The target is a BolA-like protein from Agaricomycetes incertae sedis: MPVSQPDLEAALRNALPIDHLEILDTSSGCGQNYAVVIVSSAFEGKMTLARHRMINELLKDQISQMHAFSQKSYTPKQWETEEAKRKAAAEMKEELKTTVAESDPPASTS

The starting binder is a 66-residue minibinder: QRWYRVRFDKDRAIVAAEPGGRYVLLRYDGDRPEPAEMITFSSPEAFEEFLRANGIDSYSYLRRLQ

Here is the predicted structure of the unmutated complex.
């Protein structure tokens, strides 16, 4: 049975305080790939890898039913900075529409 | 455990194969010491599809971290 977005949201909110949550089905609505952004005061004082491992354990049953699961974790303070970055990037993208391409192809030259 | 450096857009990433056939990708913004994102793939097939969708072939990610 595919994992639903409400099931993911309920699992996360039951496990930790959520200040902001974004859940996106990245598999065109098939429920096979999800990307989440989790903002929680419970992340304060934890290294980012520890936050990510904690979430993987909390959601291990749900993740086992997916093909891919992407997560980003922020404290509320870190989220303020990320929101500012998103605003700046959106304005720049609208103006430039540039290719932010690869820097070093492995087959170029040794 | 084997870790590979992968060029993903302007960022760097490393990948580990976990017991049970799962792959974990850690993506870093620039040279920051902590990963910005973790992606867990349930199978080698899901991981290979991700690489293909992002234009990453096996040659571009086989640079060992030393």
């Amino acid at each position: 049975m595919p994992v639903s977005q409400p099931d993911l949201e309920a699992a996360l909110r039951n496990a930790l305080p959520i200040d902001h949550l974004e859940i996106l089905d990245t598999s065109s609505g098939c429920g096979q790939n999800y990307a989440v952004v989790i903002v929680s005061s419970a992340f304060e004082g934890k290294m980012t890898l520890a936050r990510h491992r904690m979430i993987n354990e909390l959601l291990k049953d749900q993740i086992s039913q997916m093909h891919a699961f992407s997560q980003k974790s922020y404290t509320p303070k870190q989220w303020e900075t990320e929101e500012a970055k998103r605003k700046a990037a959106a304005e720049m993208k609208e103006e430039l529409k540039t290719t932010v391409a690869e820097s070093d192809p492995p087959a170029s030259t040794s | 455990q084997r870790w590979y450096r992968v060029r993903f857009d302007k960022d760097r990433a490393i990948v580990a194969a976990e017991p049970g056939g799962r792959y974990v990708l850690l993506r870093y913004d620039g040279d920051r010491p902590e990963p910005a994102e973790m992606i867990t793939f349930s199978s080698p097939e899901a991981f290979e599809e991700f690489l293909r969708a992002n234009g990453i072939d096996s040659y571009s990610y086989l640079r060992r971290l030393q």

The site centers on a target strand, A68 to K72, flanked by the target's loop residues M66 and H67 and helical residues T48, L49, H52 and N56. The binder's fourth strand lies alongside it, with backbone hydrogen bonds from binder M38, T40 and S42 to target Q71, F69 and H67, respectively. All structures here are computed, and every binding outcome is a prediction from the modeled interface, not a measurement.

Each variant is compared with the parent sequence, the best design so far. Mutations are always in the binder.

How would K10I, E37Y and A46N together change the binder's predicted engagement with the target?

Result: They weaken it greatly, leaving no reliable bound model. In the parent, binder E37 on the fourth strand hydrogen-bonds to target S70 and lies against target K72. Binder A46 rests on target H67, while K10 makes no steady contact. A bulky, uncharged tyrosine may fit poorly at 37, but the three effects cannot be separated.

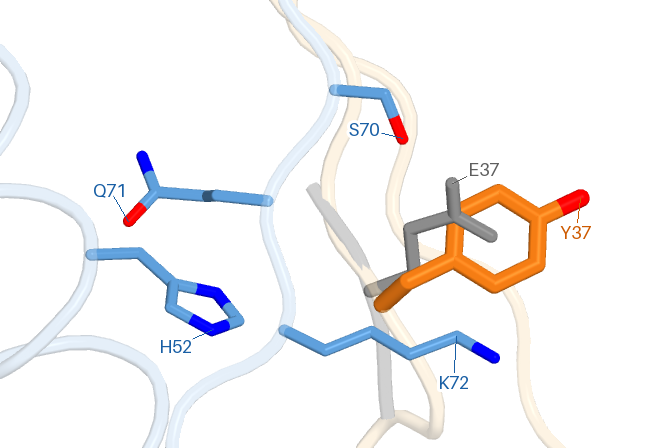
E37Y near target H52, S70, Q71 and K72, with the old side chain gray, the new one orange and target residues blue. In every panel, a dashed line is a polar contact in that particular model; the text follows the consensus of the predictions, so the two can differ.

Does predicted binding rise after A36H?

Result: No, it stays about flat. Alanine and histidine at this strand position both only graze target H52, Q71 and K72. Binder R27 is no longer near the like-charged target K72, but that brings no evident gain. The parent stays.

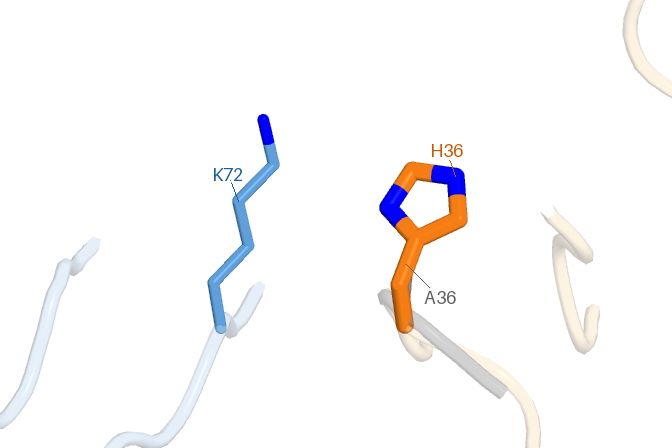
A36H beside target K72.

Consider R7K. Is it expected to raise, lower or preserve binding?

Result: It roughly preserves it. The mutation keeps a positive charge on the binder's first strand, and neither side chain has a steady target contact. It is not kept.

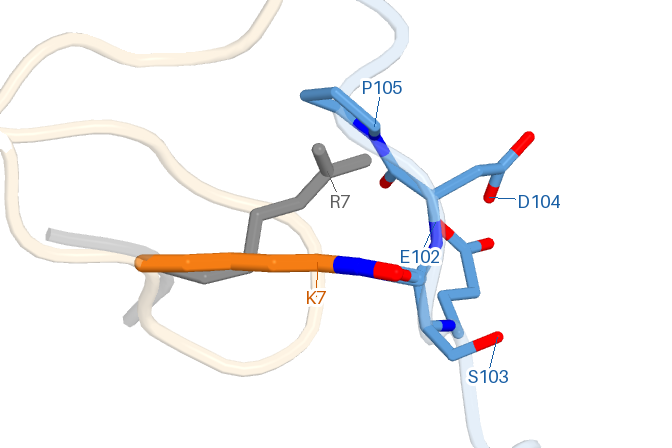
R7K with target E102, S103, D104 and P105.

Is the R7I, A36M, F41L variant predicted to be a weaker or stronger partner?

Result: Apparently neither, so the parent stays. Binder position 7 remains out of contact, and M36 only brushes target Q71 and K72. Binder L41 sits against target A68 as phenylalanine did, suggesting that a nonpolar side chain there need not be aromatic.

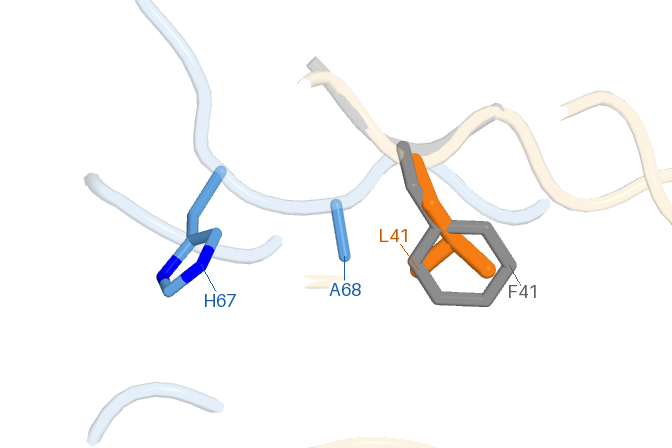
F41L beside target H67 and A68.

True or false: R22K, E37Y and T40A would boost predicted affinity.

Result: False; it drops sharply, and no dependable complex emerges. Binder R22 has no steady contact to lose. Alanine at 40 lacks the hydroxyl that lets threonine bond to target N56, and E37Y again removes the carboxylate beside target S70 and K72. Either strand mutation could be responsible.

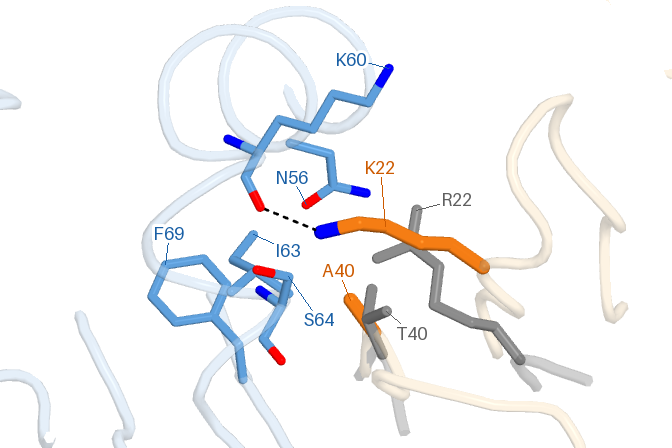
T40A and R22K with target N56, K60, I63, S64 and F69.

How would A36E, F41N and Y59W change modeled engagement?

Result: They weaken it. Binder E36 brings a negative charge near target E82, and the polar N41 only skims target H67 and A68, where phenylalanine lay firmly against A68. Binder loop position 59 stays out of contact. Both repulsion and lost nonpolar contact are plausible causes.

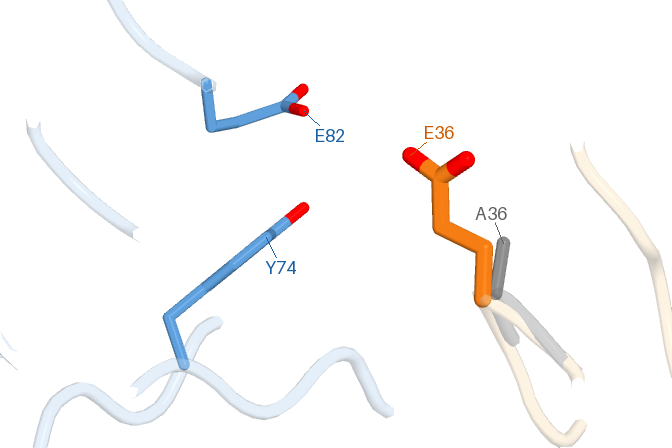
A36E with target Y74 and E82.

Does predicted binding rise after K10Y, E37D and S60V?

Result: No, it falls steeply, and the binder cannot be placed with confidence. Binder loop residues K10 and S60 have no steady contacts in the parent. Aspartate at 37 keeps the charge but is one carbon shorter, so it may not reach target S70 and K72, though the loop mutations could also contribute.

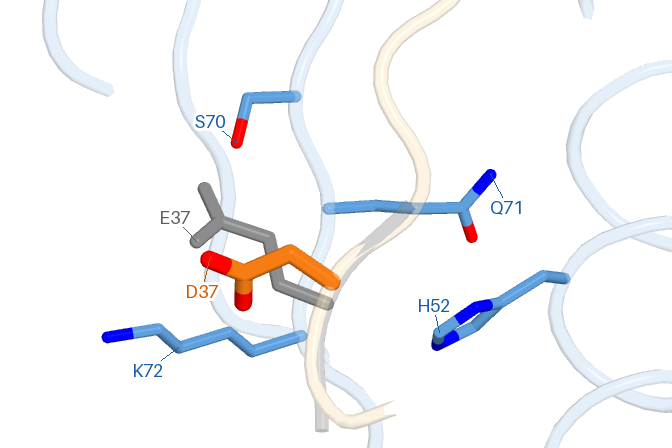
E37D near target H52, S70, Q71 and K72.

Consider L26N. Is it expected to raise, lower or preserve binding?

Result: It raises it, and this variant becomes the parent sequence. On the binder's third strand, L26 rests against target L49, whereas the polar asparagine hardly reaches it. The gain belongs to this one mutation, but the contacts do not explain it.

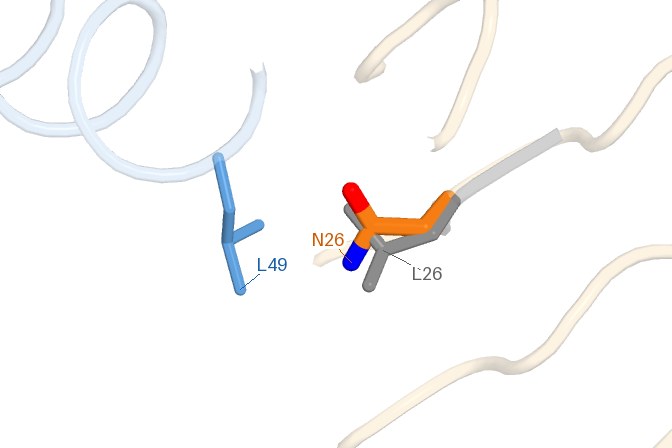
L26N beside target L49.

Is the E34K, M38I, F41D variant predicted to be a weaker or stronger partner?

Result: Much weaker, it appears, with no trustworthy bound model. In the parent, binder loop residue E34 lies against target M47 and T48 and hydrogen-bonds to T48, including its backbone. Lysine cannot accept such bonds. Branched isoleucine replaces the flexible methionine on target H52, and aspartate puts a charge where phenylalanine covers target A68. Any of these could be costly.

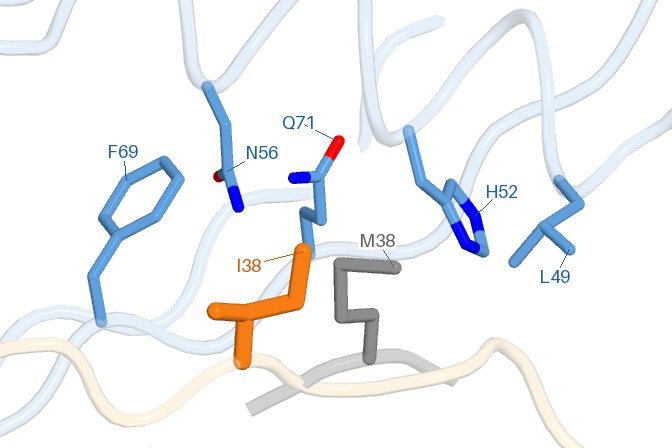
M38I, with the variant laid onto the parent's pose, near target L49, H52, N56, F69 and Q71.

True or false: G20D, M38Q and E45R would boost predicted affinity.

Result: True, it goes up, and all three are carried forward. Binder Q38 keeps methionine's contact with target H52 and its backbone bond to target Q71, while its amide adds a hydrogen bond to target N56. Binder T40 loses its own bond to N56. Binder positions 20 and 45 make no steady contact, so Q38 is the likeliest contributor, though it is not tested alone.

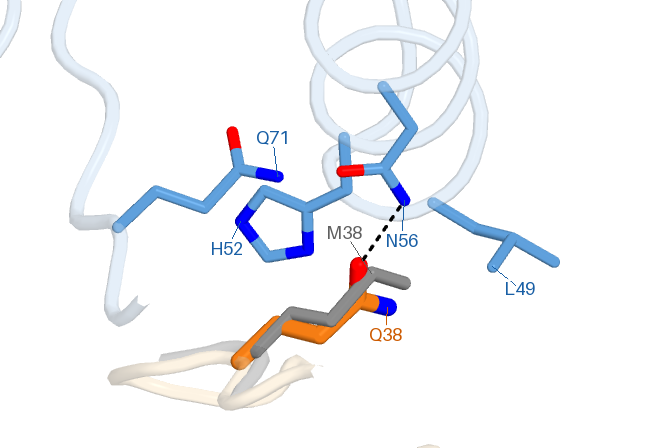
M38Q with target L49, H52, N56 and Q71.

How would D9G, T40L and Q66N change modeled engagement?

Result: They strengthen it, and all three join the parent sequence. Binder L40 keeps the backbone bond to target F69 and now reaches target I63, a good nonpolar match. With binder Q38 already bonding to target N56, threonine's hydroxyl is probably dispensable. Binder loop positions 9 and 66 stay out of contact, but their share cannot be ruled out.

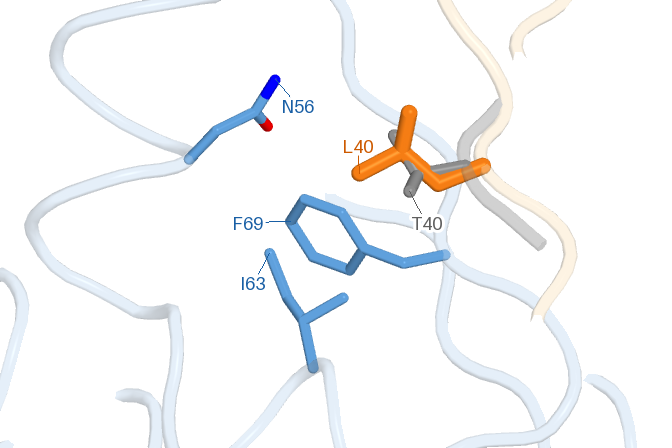
T40L with target N56, I63 and F69.

Does predicted binding rise after P35N, A46V and F47L?

Result: No, it falls substantially. Binder P35 rests on target T48, whereas N35 only grazes target K72 and Y74, and binder E34 loses its hydrogen bonds to T48. New links from binder D29 to target K85 (a salt bridge) and binder P33 to target T48 (a backbone bond) evidently do not compensate. Binder V46 still meets target H67, and position 47 stays out of contact. The rigid proline may help hold the loop in place.

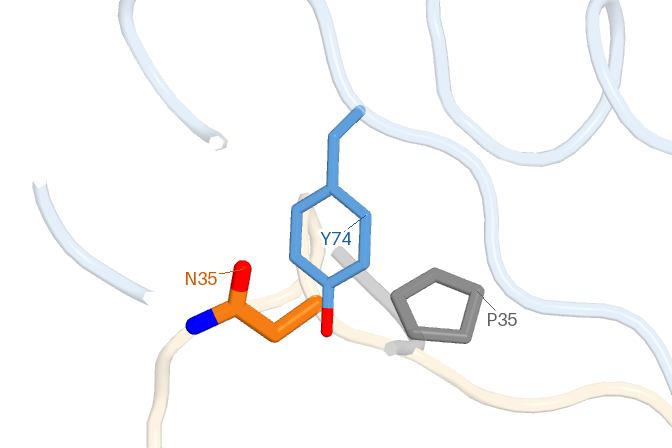
P35N near target Y74, with the old binder laid onto the new pose.

Consider A36P, A46V and E48N. Are they expected to raise, lower or preserve binding?

Result: They lower it. Binder P36 touches the target only lightly, as alanine does, but binder E34 loses one hydrogen bond to target T48 and binder P35 slips off that residue. Proline's constrained backbone may distort the adjoining loop. In the binder's helix, V46 keeps the contact with target H67 and position 48 has none, though either could still matter.

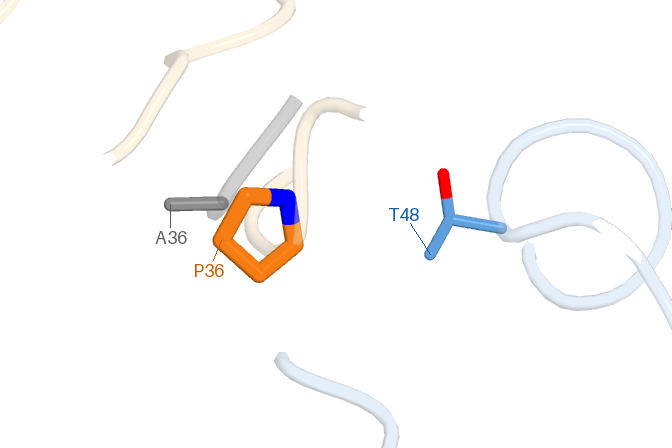
A36P with target T48.

Is the E34Q, E37F, I39L variant predicted to be a weaker or stronger partner?

Result: Far weaker, it appears, and no convincing complex forms. Glutamine removes the charge from binder E34 at target T48, phenylalanine at 37 cannot hydrogen-bond to target S70, and leucine reshapes binder I39's contact with that serine. Every variant that replaces E37 loses a reliable bound model, although each carries other mutations too.

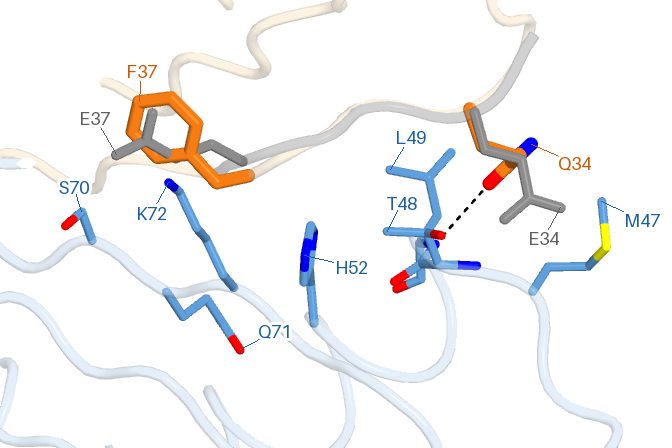
E34Q and E37F with target M47, T48, L49, H52, S70, Q71 and K72.

True or false: F47L would boost predicted affinity.

Result: False; it goes down. Neither side chain at this binder helix position steadily contacts the target, yet binder S42 loses its hydrogen bond to the backbone of target M66. The larger phenylalanine may support the fold that positions S42. F47L may therefore account for part of the earlier loss with P35N and A46V.

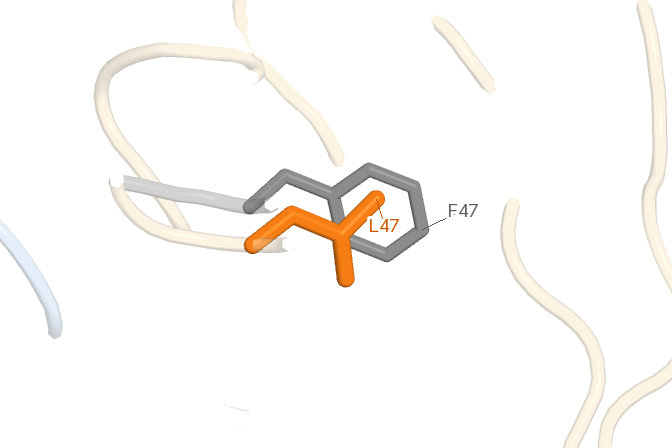
F47L, with no target residue close enough to be drawn.

How would I14L, Q38M and A46V change modeled engagement?

Result: They weaken it. Binder M38 lies against target H52 and Q71 but gives up the hydrogen bond to target N56, and binder S42 again loses its bond to target M66. Binder position 14 has no steady contact, and V46 still meets target H67. The loss fits a useful role for Q38, without isolating it.

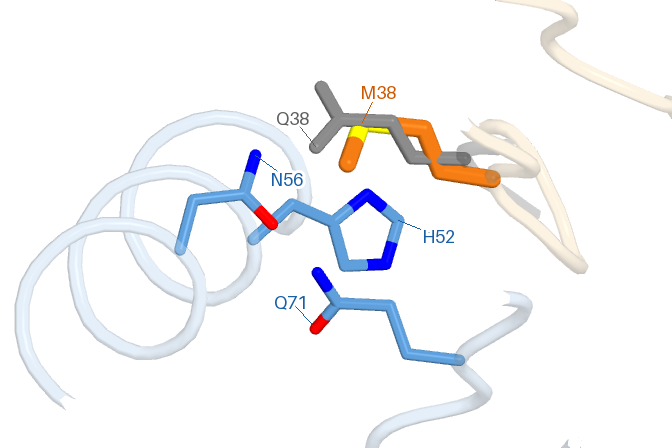
Q38M with target H52, N56 and Q71.

The best design carries D9G, G20D, L26N, M38Q, T40L, E45R and Q66N. It has a confidently modeled interface and is predicted to bind far better than the start: QRWYRVRFGKDRAIVAAEPDGRYVLNRYDGDRPEPAEQILFSSPRAFEEFLRANGIDSYSYLRRLN

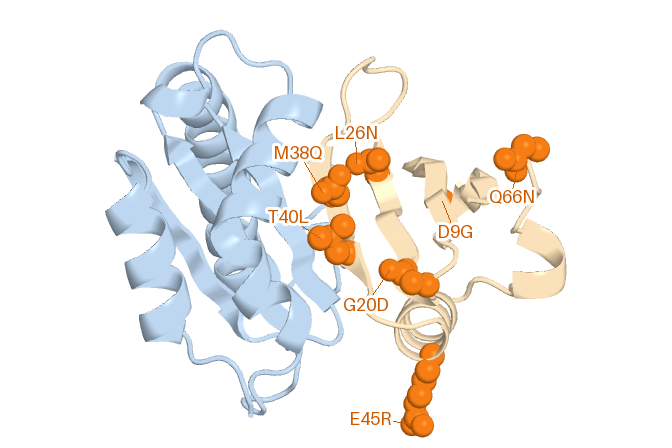
The whole final complex, with the target pale blue, the binder pale orange and side chains that differ from the start as orange spheres.

For this target, the predictions favor a binder strand that pairs through its backbone at positions 38, 40 and 42 with target Q71, F69 and H67. Along it, they favor glutamate at 37 for target S70 and K72, glutamine at 38 for target H52 and N56, and leucine at 40 for target I63. Binder I39 rests on target S70, and a nonpolar phenylalanine or leucine at 41 covers target A68. At one end, binder E34 and P35 hold target T48. At the other, binder S42 bonds to target M66 and H67, apparently supported by binder F47. Asparagine is favored over leucine at binder position 26, for reasons the contacts leave open.

The predictions disfavor F47L, and they disfavor variants that replace binder E34, P35, E37 or A46, put a polar residue at 41, or put glutamate or proline at 36. Apart from F47L, these cautions rest on combined mutations, so the cost of each alone is uncertain.